Here is our target, an ANTAR domain-containing protein from Geodermatophilaceae: MSFAEHSLESVLQKVTDLAAGVLPGEPVISVTIVTADRPSTVAASGELARTLDEAQYANSAGPCLEAATTGRPVEVADMGAEPRWAPFPRLAAEQGCRSLLSYPLPPQELISGGLNVYARSHRPLDERTLALAGRFAAYAVVPVSNMYLYESAVARAEHLRAALDSRAVIDQAKGILMERLKLTADQAFSALAQVSMDTNTKVRDIAERFILTGELHQE

And here is the starting minibinder: MTLDELEDYKIDLQFDLLGYDTDLALLPPGEKKKFREIYRKKMATVRELEKVMAKVRKKEAEEAAKQ

Folding the sequences together gives this model.
């Protein structure tokens, strides 16, 4: 994990810890992001929050997923009496979660998410609690967006690196063929391509085997 | 100021403080001392706000008990 990625996770962790100390109900707090329809918990103030998040992810259903995808806050005043998303609310109540507020992160391109407040003491949700959750969600969107952009840039760089490595292997194989068989560059590539077509094998793999073994054909 | 207003102000300062370690690590050595002093002052303000809020809570509880 890079310094930049670790630092962004540290800020999000501090957000969840601060929210847990400010919001009522002795809560555990988490931040969910959803990218490419895959949810993950990027920070949590306690293990219970991760456990309850993952239960929802496993079923592709739940209040945190609904808040993240609809962009509207979702409130559960009493987990023990909540008919939506069964069996999640009952399971959450058995773990000590008495009420829940899931507040969506402000809208972002290609990212949805939410701040999840799992209260362990029974308390009606009020306008102040909703407003505070909104302030924490608004603050969290910046490090979340930066984390997403960082991960996307890393993934793109790795894809580009792999593509460049394939070209280097092919160029090296061509060079050997040109020298040994007195071929032009086009003739050398055509030789690799022909074996690739005949064996239904990527040109890169043919080139790599040739470099390692000296043979264009199997065995 | 009400308890909610004091809490809102404290939270604003705490938000400012959340990025401290990351921001400090990115500063040139010659600028780190000034930045630590700014941080220290904000932390001291948060602590004073906590004391004031505790006094206000106690006074409000005493007034409620009289009714």
């Amino acid at each position: 994990m890079s310094f930049a990625e670790h630092s962004l996770e540290s800020v999000l962790q501090k957000v969840t810890d601060l929210a847990a100390g400010v919001l009522p109900g002795e809560p555990v707090i988490s931040v969910t992001i959803v990218t490419a329809d895959r949810p993950s918990t990027v920070a949590a103030s306690g293990e219970l929050a991760r456990t309850l998040d993952e239960a929802q992810y496993a079923n592709s259903a739940g209040p945190c997923l609904e808040a993240a995808t609809t962009g509207r806050p979702v409130e559960v005043a009493d987990m023990g009496a909540e008919p939506r998303w069964a069996p999640f609310p009952r399971l959450a109540a058995e773990q000590g979660c008495r009420s829940l507020l899931s507040y969506p992160l402000p809208p972002q391109e290609l990212i949805s998410g939410g701040l999840n407040v799992y209260a362990r003491s029974h308390r009606p949700l009020d306008e102040r609690t909703l407003a505070l959750a909104g302030r924490f969600a608004a603050y969290a969107v910046v490090p979340v967006s930066n984390m997403y952009l960082y991960e996307s840039a890393v993934a793109r760089a790795e894809h580009l690196r792999a593509a460049l490595d394939s070209r280097a292997v092919i160029d090296q194989a061509k060079g050997i063929l040109m020298e040994r068989l007195k071929l032009t560059a086009d003739q050398a590539f055509s030789a690799l391509a022909q074996v690739s077509m005949d064996t239904n094998t990527k040109v890169r793999d043919i080139a790599e085997r040739f470099i390692l073994t000296g043979e264009l054909h199997q065995e | 100021m009400t308890l909610d207003e004091l809490e809102d102000y404290k939270i604003d300062l705490q938000f400012d403080l959340l990025g401290y370690d990351t921001d400090l690590a990115l500063l040139p050595p010659g600028e780190k001392k000034k930045f630590r002093e700014i941080y220290r002052k904000k932390m001291a303000t948060v602590r004073e706000l906590e004391k004031v809020m505790a006094k206000v809570r106690k006074k409000e509880a005493e007034e409620a008990a009289k009714q």

The site is a helical surface where the target's Val15, Leu18, Val22, Phe136 and Tyr139 lie among the positive charges of Lys14, Arg128 and Arg135. The binder meets it with its first helix. Every structure and outcome here is computed, with no experiment behind it. We compare each mutant with the parent, our best design so far. Edited residues are always the binder's.

## Mutant 1

We begin with T22I+K66R. Thr22 grazes the target's Ser7 and Val11; Lys66 has no steady contact. Scoring places predicted binding about level with the parent. The pose shifts and Ile22 packs against the target's Tyr139, Val142 and Pro143, but the binder's Asp4 and Glu7 lose their salt bridges to target Arg128, perhaps cancelling the gain.

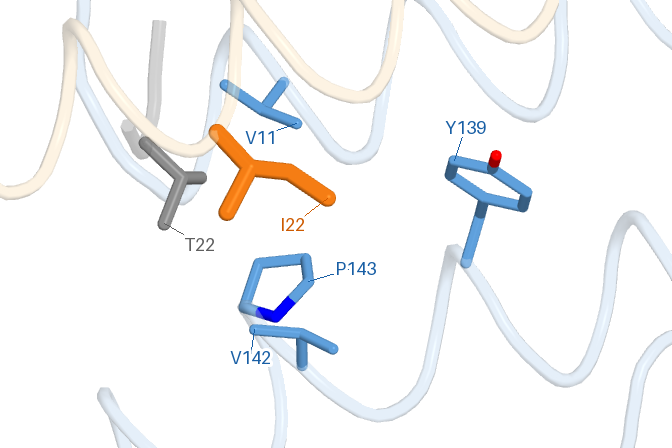
T22I near target Val11, Tyr139, Val142 and Pro143, with the old side chain gray, the new one orange and the target blue. In every panel, a dashed line is a polar contact in that particular model; some don't hold up in repeat predictions, and the text doesn't count them.

## Mutant 2

D8Y+D21Y replaces two aspartates: Asp8 pairs with the target's Arg128 and Arg135, Asp21 with its Lys14. The computed verdict is detrimental. No reliable pose emerges, plausibly because neutral tyrosines cannot replace those salt bridges.

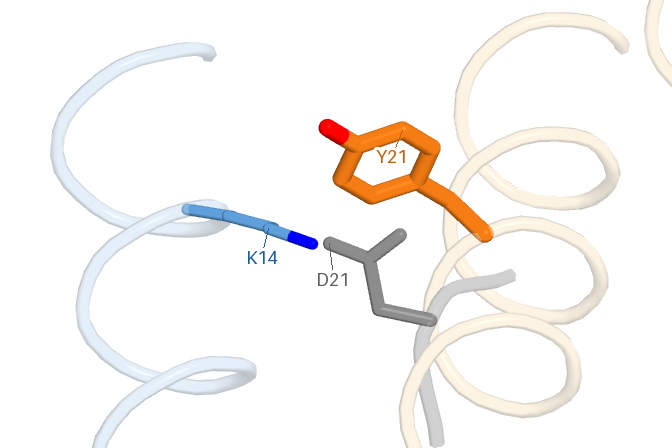
D21Y overlaid on the parent's pose, beside target Lys14.

## Mutant 3

In T22I+K41E, Thr22 again starts out brushing target Ser7 and Val11, while Lys41 holds no contact. Grafting these edits onto the parent leaves its predicted grip about unchanged. We see a similar trade: Ile22 reaches target Val142 and Pro143, and the same two salt bridges go.

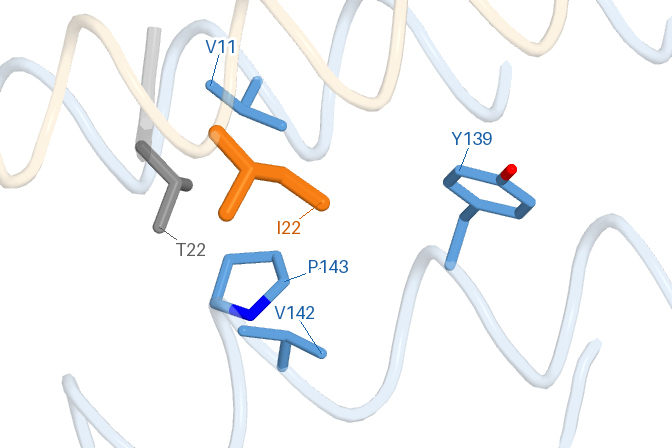
T22I near target Val11, Tyr139, Val142 and Pro143.

## Mutant 4

Now take I11V+L18P. Ile11 rests on the target's Val22 and Arg135, and binder Leu18 on its Lys14, Val15 and Tyr139. What follows is a severe predicted impairment, with no dependable pose. Proline probably disrupts the binding helix, though the shorter valine may also cost packing.

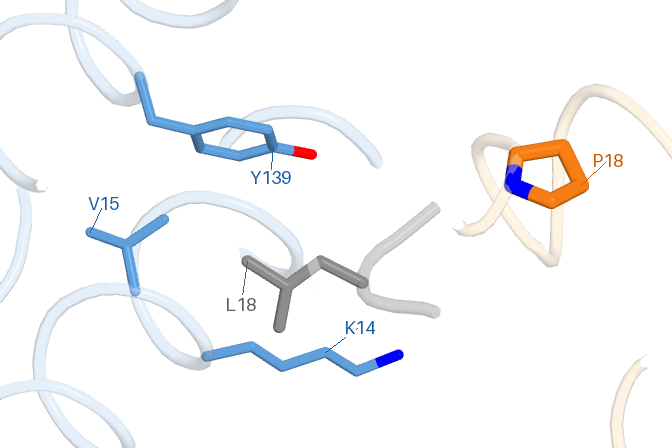
L18P overlaid on the parent's pose, near target Lys14, Val15 and Tyr139.

## Mutant 5

With D8E+Q14I, we alter Asp8, which bridges the two target arginines, and Gln14, which lies against target Leu18. Our model suggests this greatly hinders recognition, and it cannot place the binder confidently. Glutamate keeps the charge, so its extra length or the branched isoleucine may be responsible.

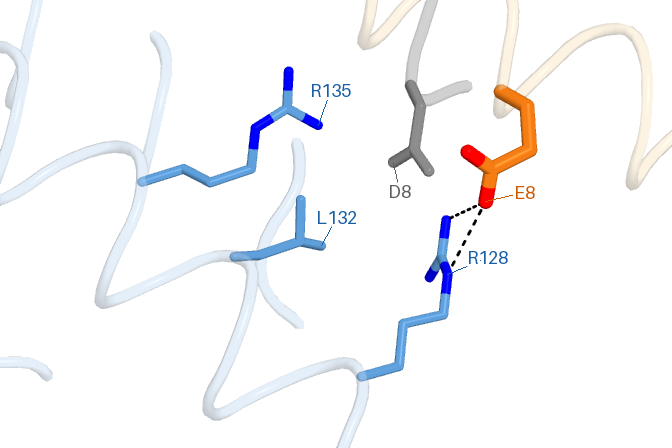
D8E with target Arg128, Leu132 and Arg135.

## Mutant 6

Next comes E7D+F15V. Glu7 pairs with target Arg128. Phe15 packs against target Leu18, Arg135, Phe136 and Tyr139, with a backbone hydrogen bond to that tyrosine. Predicted binding falls far below the parent, and the pose is uncertain. Valine likely leaves much of the ring's space empty, although the shortened acid could contribute.

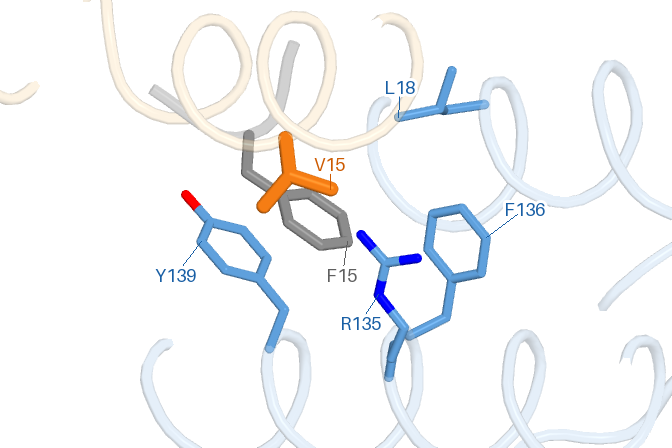
F15V among target Leu18, Arg135, Phe136 and Tyr139.

## Mutant 7

Consider T22I+L24M. Thr22 only skims target Ser7 and Val11, and Leu24 makes no lasting contact. The computed verdict is beneficial, so this becomes the parent.

Ile22 settles on the target's Tyr139, Val142 and Pro143, a nonpolar patch suited to isoleucine. In the shifted pose, binder Leu18 adds target Leu18 and Phe136, and binder Asp21 packs against Lys14, while Asp4 and Glu7 release Arg128. Since T22I gave no gain with other partners, Met24 seems to matter, yet it has no steady contact to explain why.

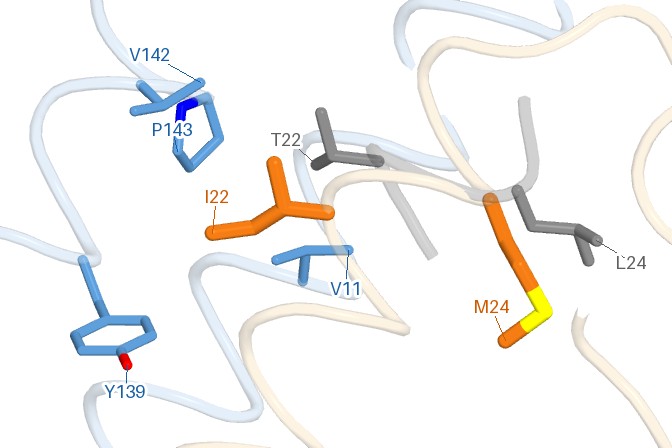
T22I+L24M, with target Val11, Tyr139, Val142 and Pro143.

## Mutant 8

We turn to L18I+Y39R. Binder Leu18 now touches target Lys14, Val15, Leu18, Phe136 and Tyr139; Tyr39, on the second helix, grazes Lys14. These edits loosen the predicted grip. Ile18 loses Lys14 and Phe136, and Arg39 puts a positive charge near that lysine. Poorer packing, repulsion or both could be the cause.

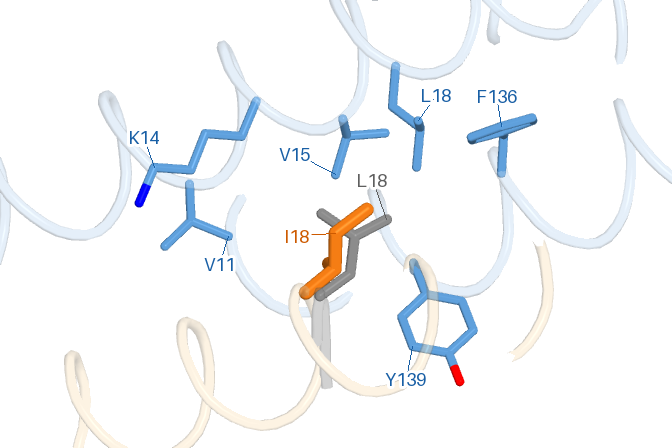
L18I among target Val11, Lys14, Val15, Leu18, Phe136 and Tyr139.

## Mutant 9

F15E+G19M changes Phe15, seated against target Arg135, Phe136 and Tyr139, and Gly19, which just brushes Tyr139. The expected result is impairment. Both new residues touch Tyr139, and Glu15 hydrogen-bonds to it and pairs with Arg135. But the Phe136 contact goes, as does binder Asp12's bridge to Arg135. The new bonds apparently do not repay those losses.

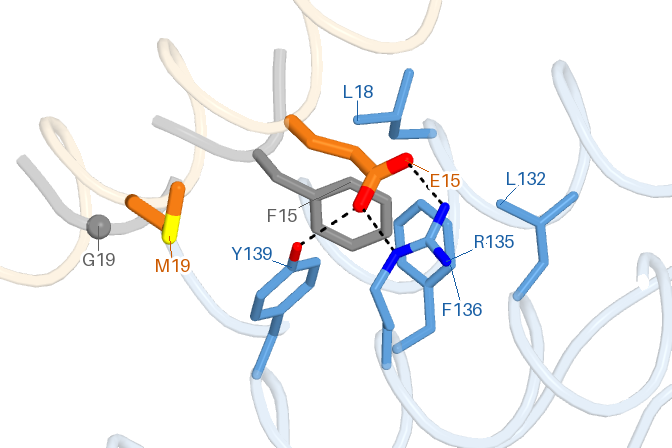
F15E+G19M near target Leu18, Leu132, Arg135, Phe136 and Tyr139.

## Mutant 10

In D8Y+A25V, Asp8 starts paired with target Arg128, and Ala25 tucked against target Ser7 and Leu8. Our model suggests that recognition suffers. Tyr8 finds no steady partner, Val25 gains no new neighbours, and binder Leu18 and Ile22 each lose an aromatic contact. The missing salt bridge is a likely cost, and valine may add crowding.

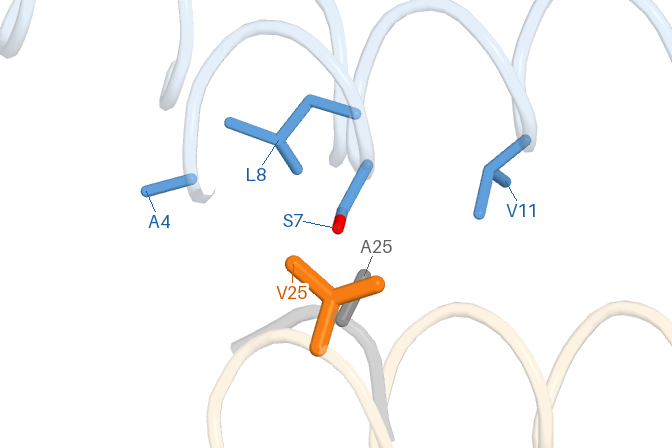
A25V beside target Ala4, Ser7, Leu8 and Val11.

## Mutant 11

F15Y+D21E adds a hydroxyl to the ring touching target Arg135, Phe136 and Tyr139, and lengthens Asp21, which packs on target Val11 and pairs with Lys14. Scoring puts predicted binding far below the parent, with no trustworthy pose. These conservative edits suggest that one or both positions need a precise fit.

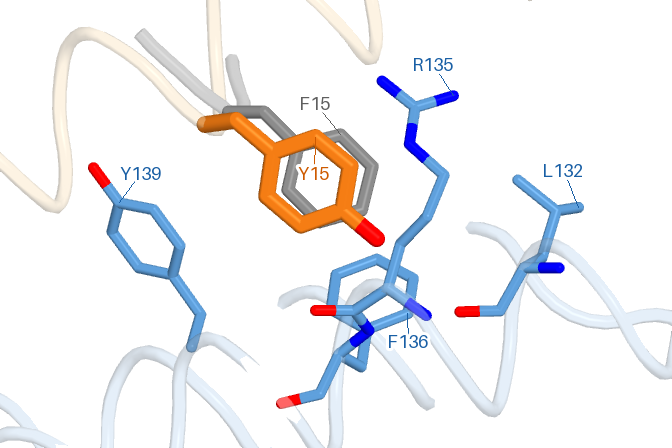
F15Y with target Leu132, Arg135, Phe136 and Tyr139.

## Mutant 12

Now we try D4A+M53E. Neither Asp4 nor Met53 steadily touches the target in the parent. The computed verdict is strongly beneficial, and both edits join the parent.

The new residues make no steady contact either. Ile22 gains target Val11, but binder Leu18 loses Phe136, Asp21 keeps only its salt bridge at Lys14, and binder Lys42 approaches that like charge. The contacts do not explain the gain. Alanine may steady the helix, and glutamate may suit a positive site, but we cannot separate them.

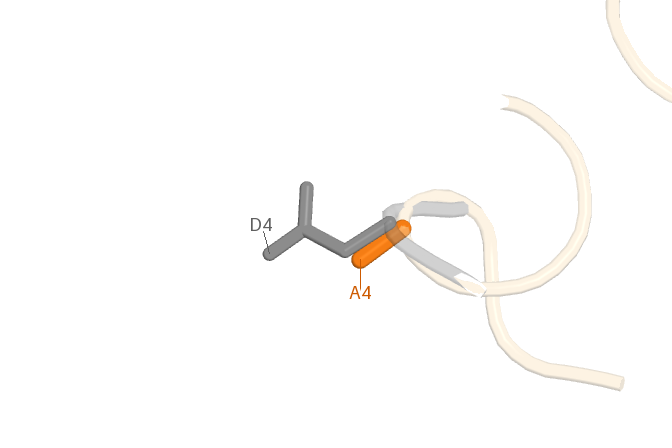
D4A, with no target residue near enough to draw.

## Mutant 13

F15L+D21V replaces the ring lying on target Arg135, Phe136 and Tyr139, and the acid paired with target Lys14. The predicted grip loosens sharply. Leu15 keeps all three neighbours and adds a backbone hydrogen bond to Tyr139. Val21 touches Lys14 but cannot pair with its charge, and binder Leu18 and Ile22 each shed a contact. The lost bridge may matter, as may leucine's smaller surface.

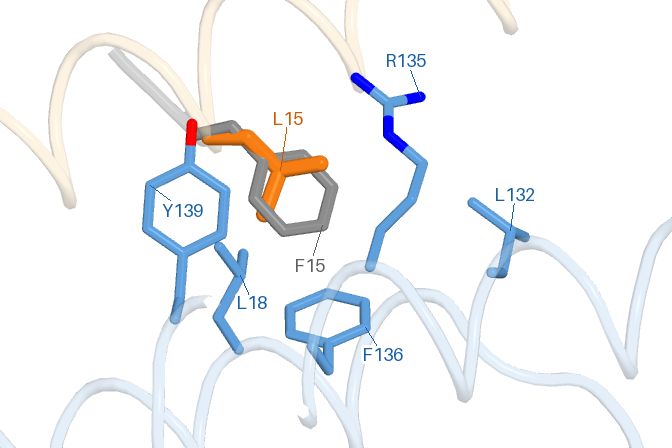
F15L among target Leu18, Leu132, Arg135, Phe136 and Tyr139.

## Mutant 14

The binder is changed by E7Q+Y9R, at two positions without steady target contacts in the parent. We predict essentially no net effect. Gln7 and Arg9 also stay clear of the target, which probably explains the tolerance.

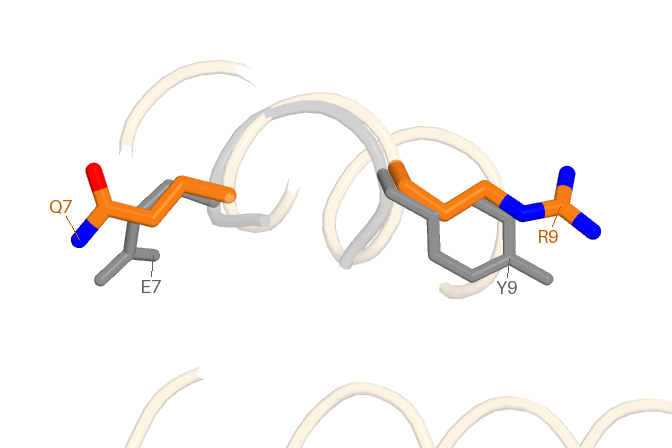
E7Q+Y9R, with no target residue within drawing range.

## Mutant 15

In I11L+F15W, Ile11 starts against target Val22, and Phe15 against target Arg135, Phe136 and Tyr139. Our model suggests that the pair hinders recognition. Both replacements keep those neighbours, but binder Asp12 loses Arg135, and Ile22 loses Tyr139 and Pro143. Perhaps the larger ring or reshaped Leu11 nudges the helix out of place.

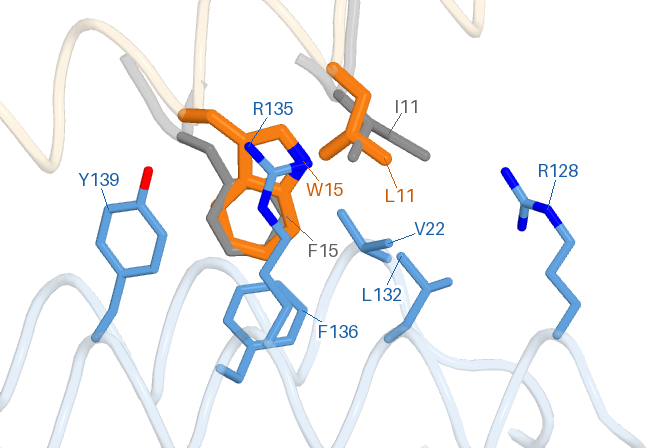
I11L+F15W near target Val22, Arg128, Arg135, Phe136 and Tyr139.

## Mutant 16

F15Y+L18M alters Phe15, against target Arg135, Phe136 and Tyr139, and binder Leu18, against target Lys14, Val15, Leu18 and Tyr139. Predicted binding lands far below the parent, without a convincing pose. Both Tyr15 mutants behave this way, hinting that the hydroxyl is unwelcome, though each carries another edit.

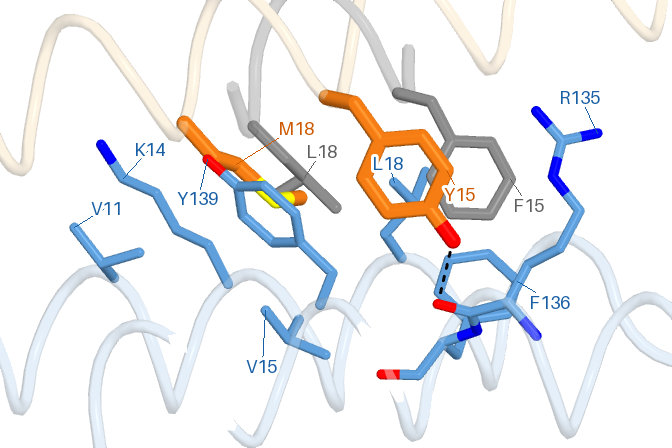
F15Y+L18M near target Lys14, Val15, Leu18, Arg135, Phe136 and Tyr139.

## What the target wants

Our best design is mutant 12, carrying D4A+T22I+L24M+M53E, with a confident modelled interface and far better predicted binding than the start: MTLAELEDYKIDLQFDLLGYDIDMALLPPGEKKKFREIYRKKMATVRELEKVEAKVRKKEAEEAAKQ

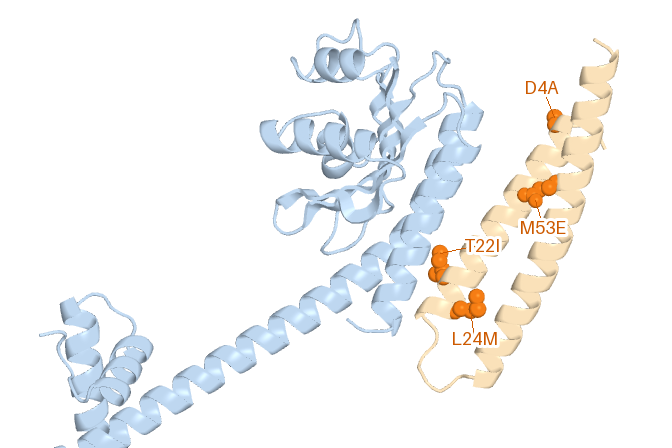
The final complex, with the target pale blue, the binder pale orange and the changed side chains as orange spheres.

The predictions favor a nonpolar stripe along the binder's first helix. Its centre is Phe15, against target Arg135, Phe136 and Tyr139, and Leu18, against target Lys14, Val15, Leu18 and Tyr139. Binder Ile11 and Gln14 cover target Val22 and Leu18, respectively. Farther along, Ile22 meets target Val11, Tyr139, Val142 and Pro143, while small Ala25 and Leu26 meet target Leu8.

They also favor aspartates at binder positions 8, 12 and 21, pairing with target Arg128, Arg135 and Lys14. Ala4, Met24 and Glu53 accompany the predicted gains without steady contacts of their own.

The modelled outcomes argue against proline in this helix, more positive charge near target Lys14, and replacing Phe15, Leu18, Asp8 or Asp21, even conservatively. Because every mutant carries two edits, those cautions remain inferences about any single position.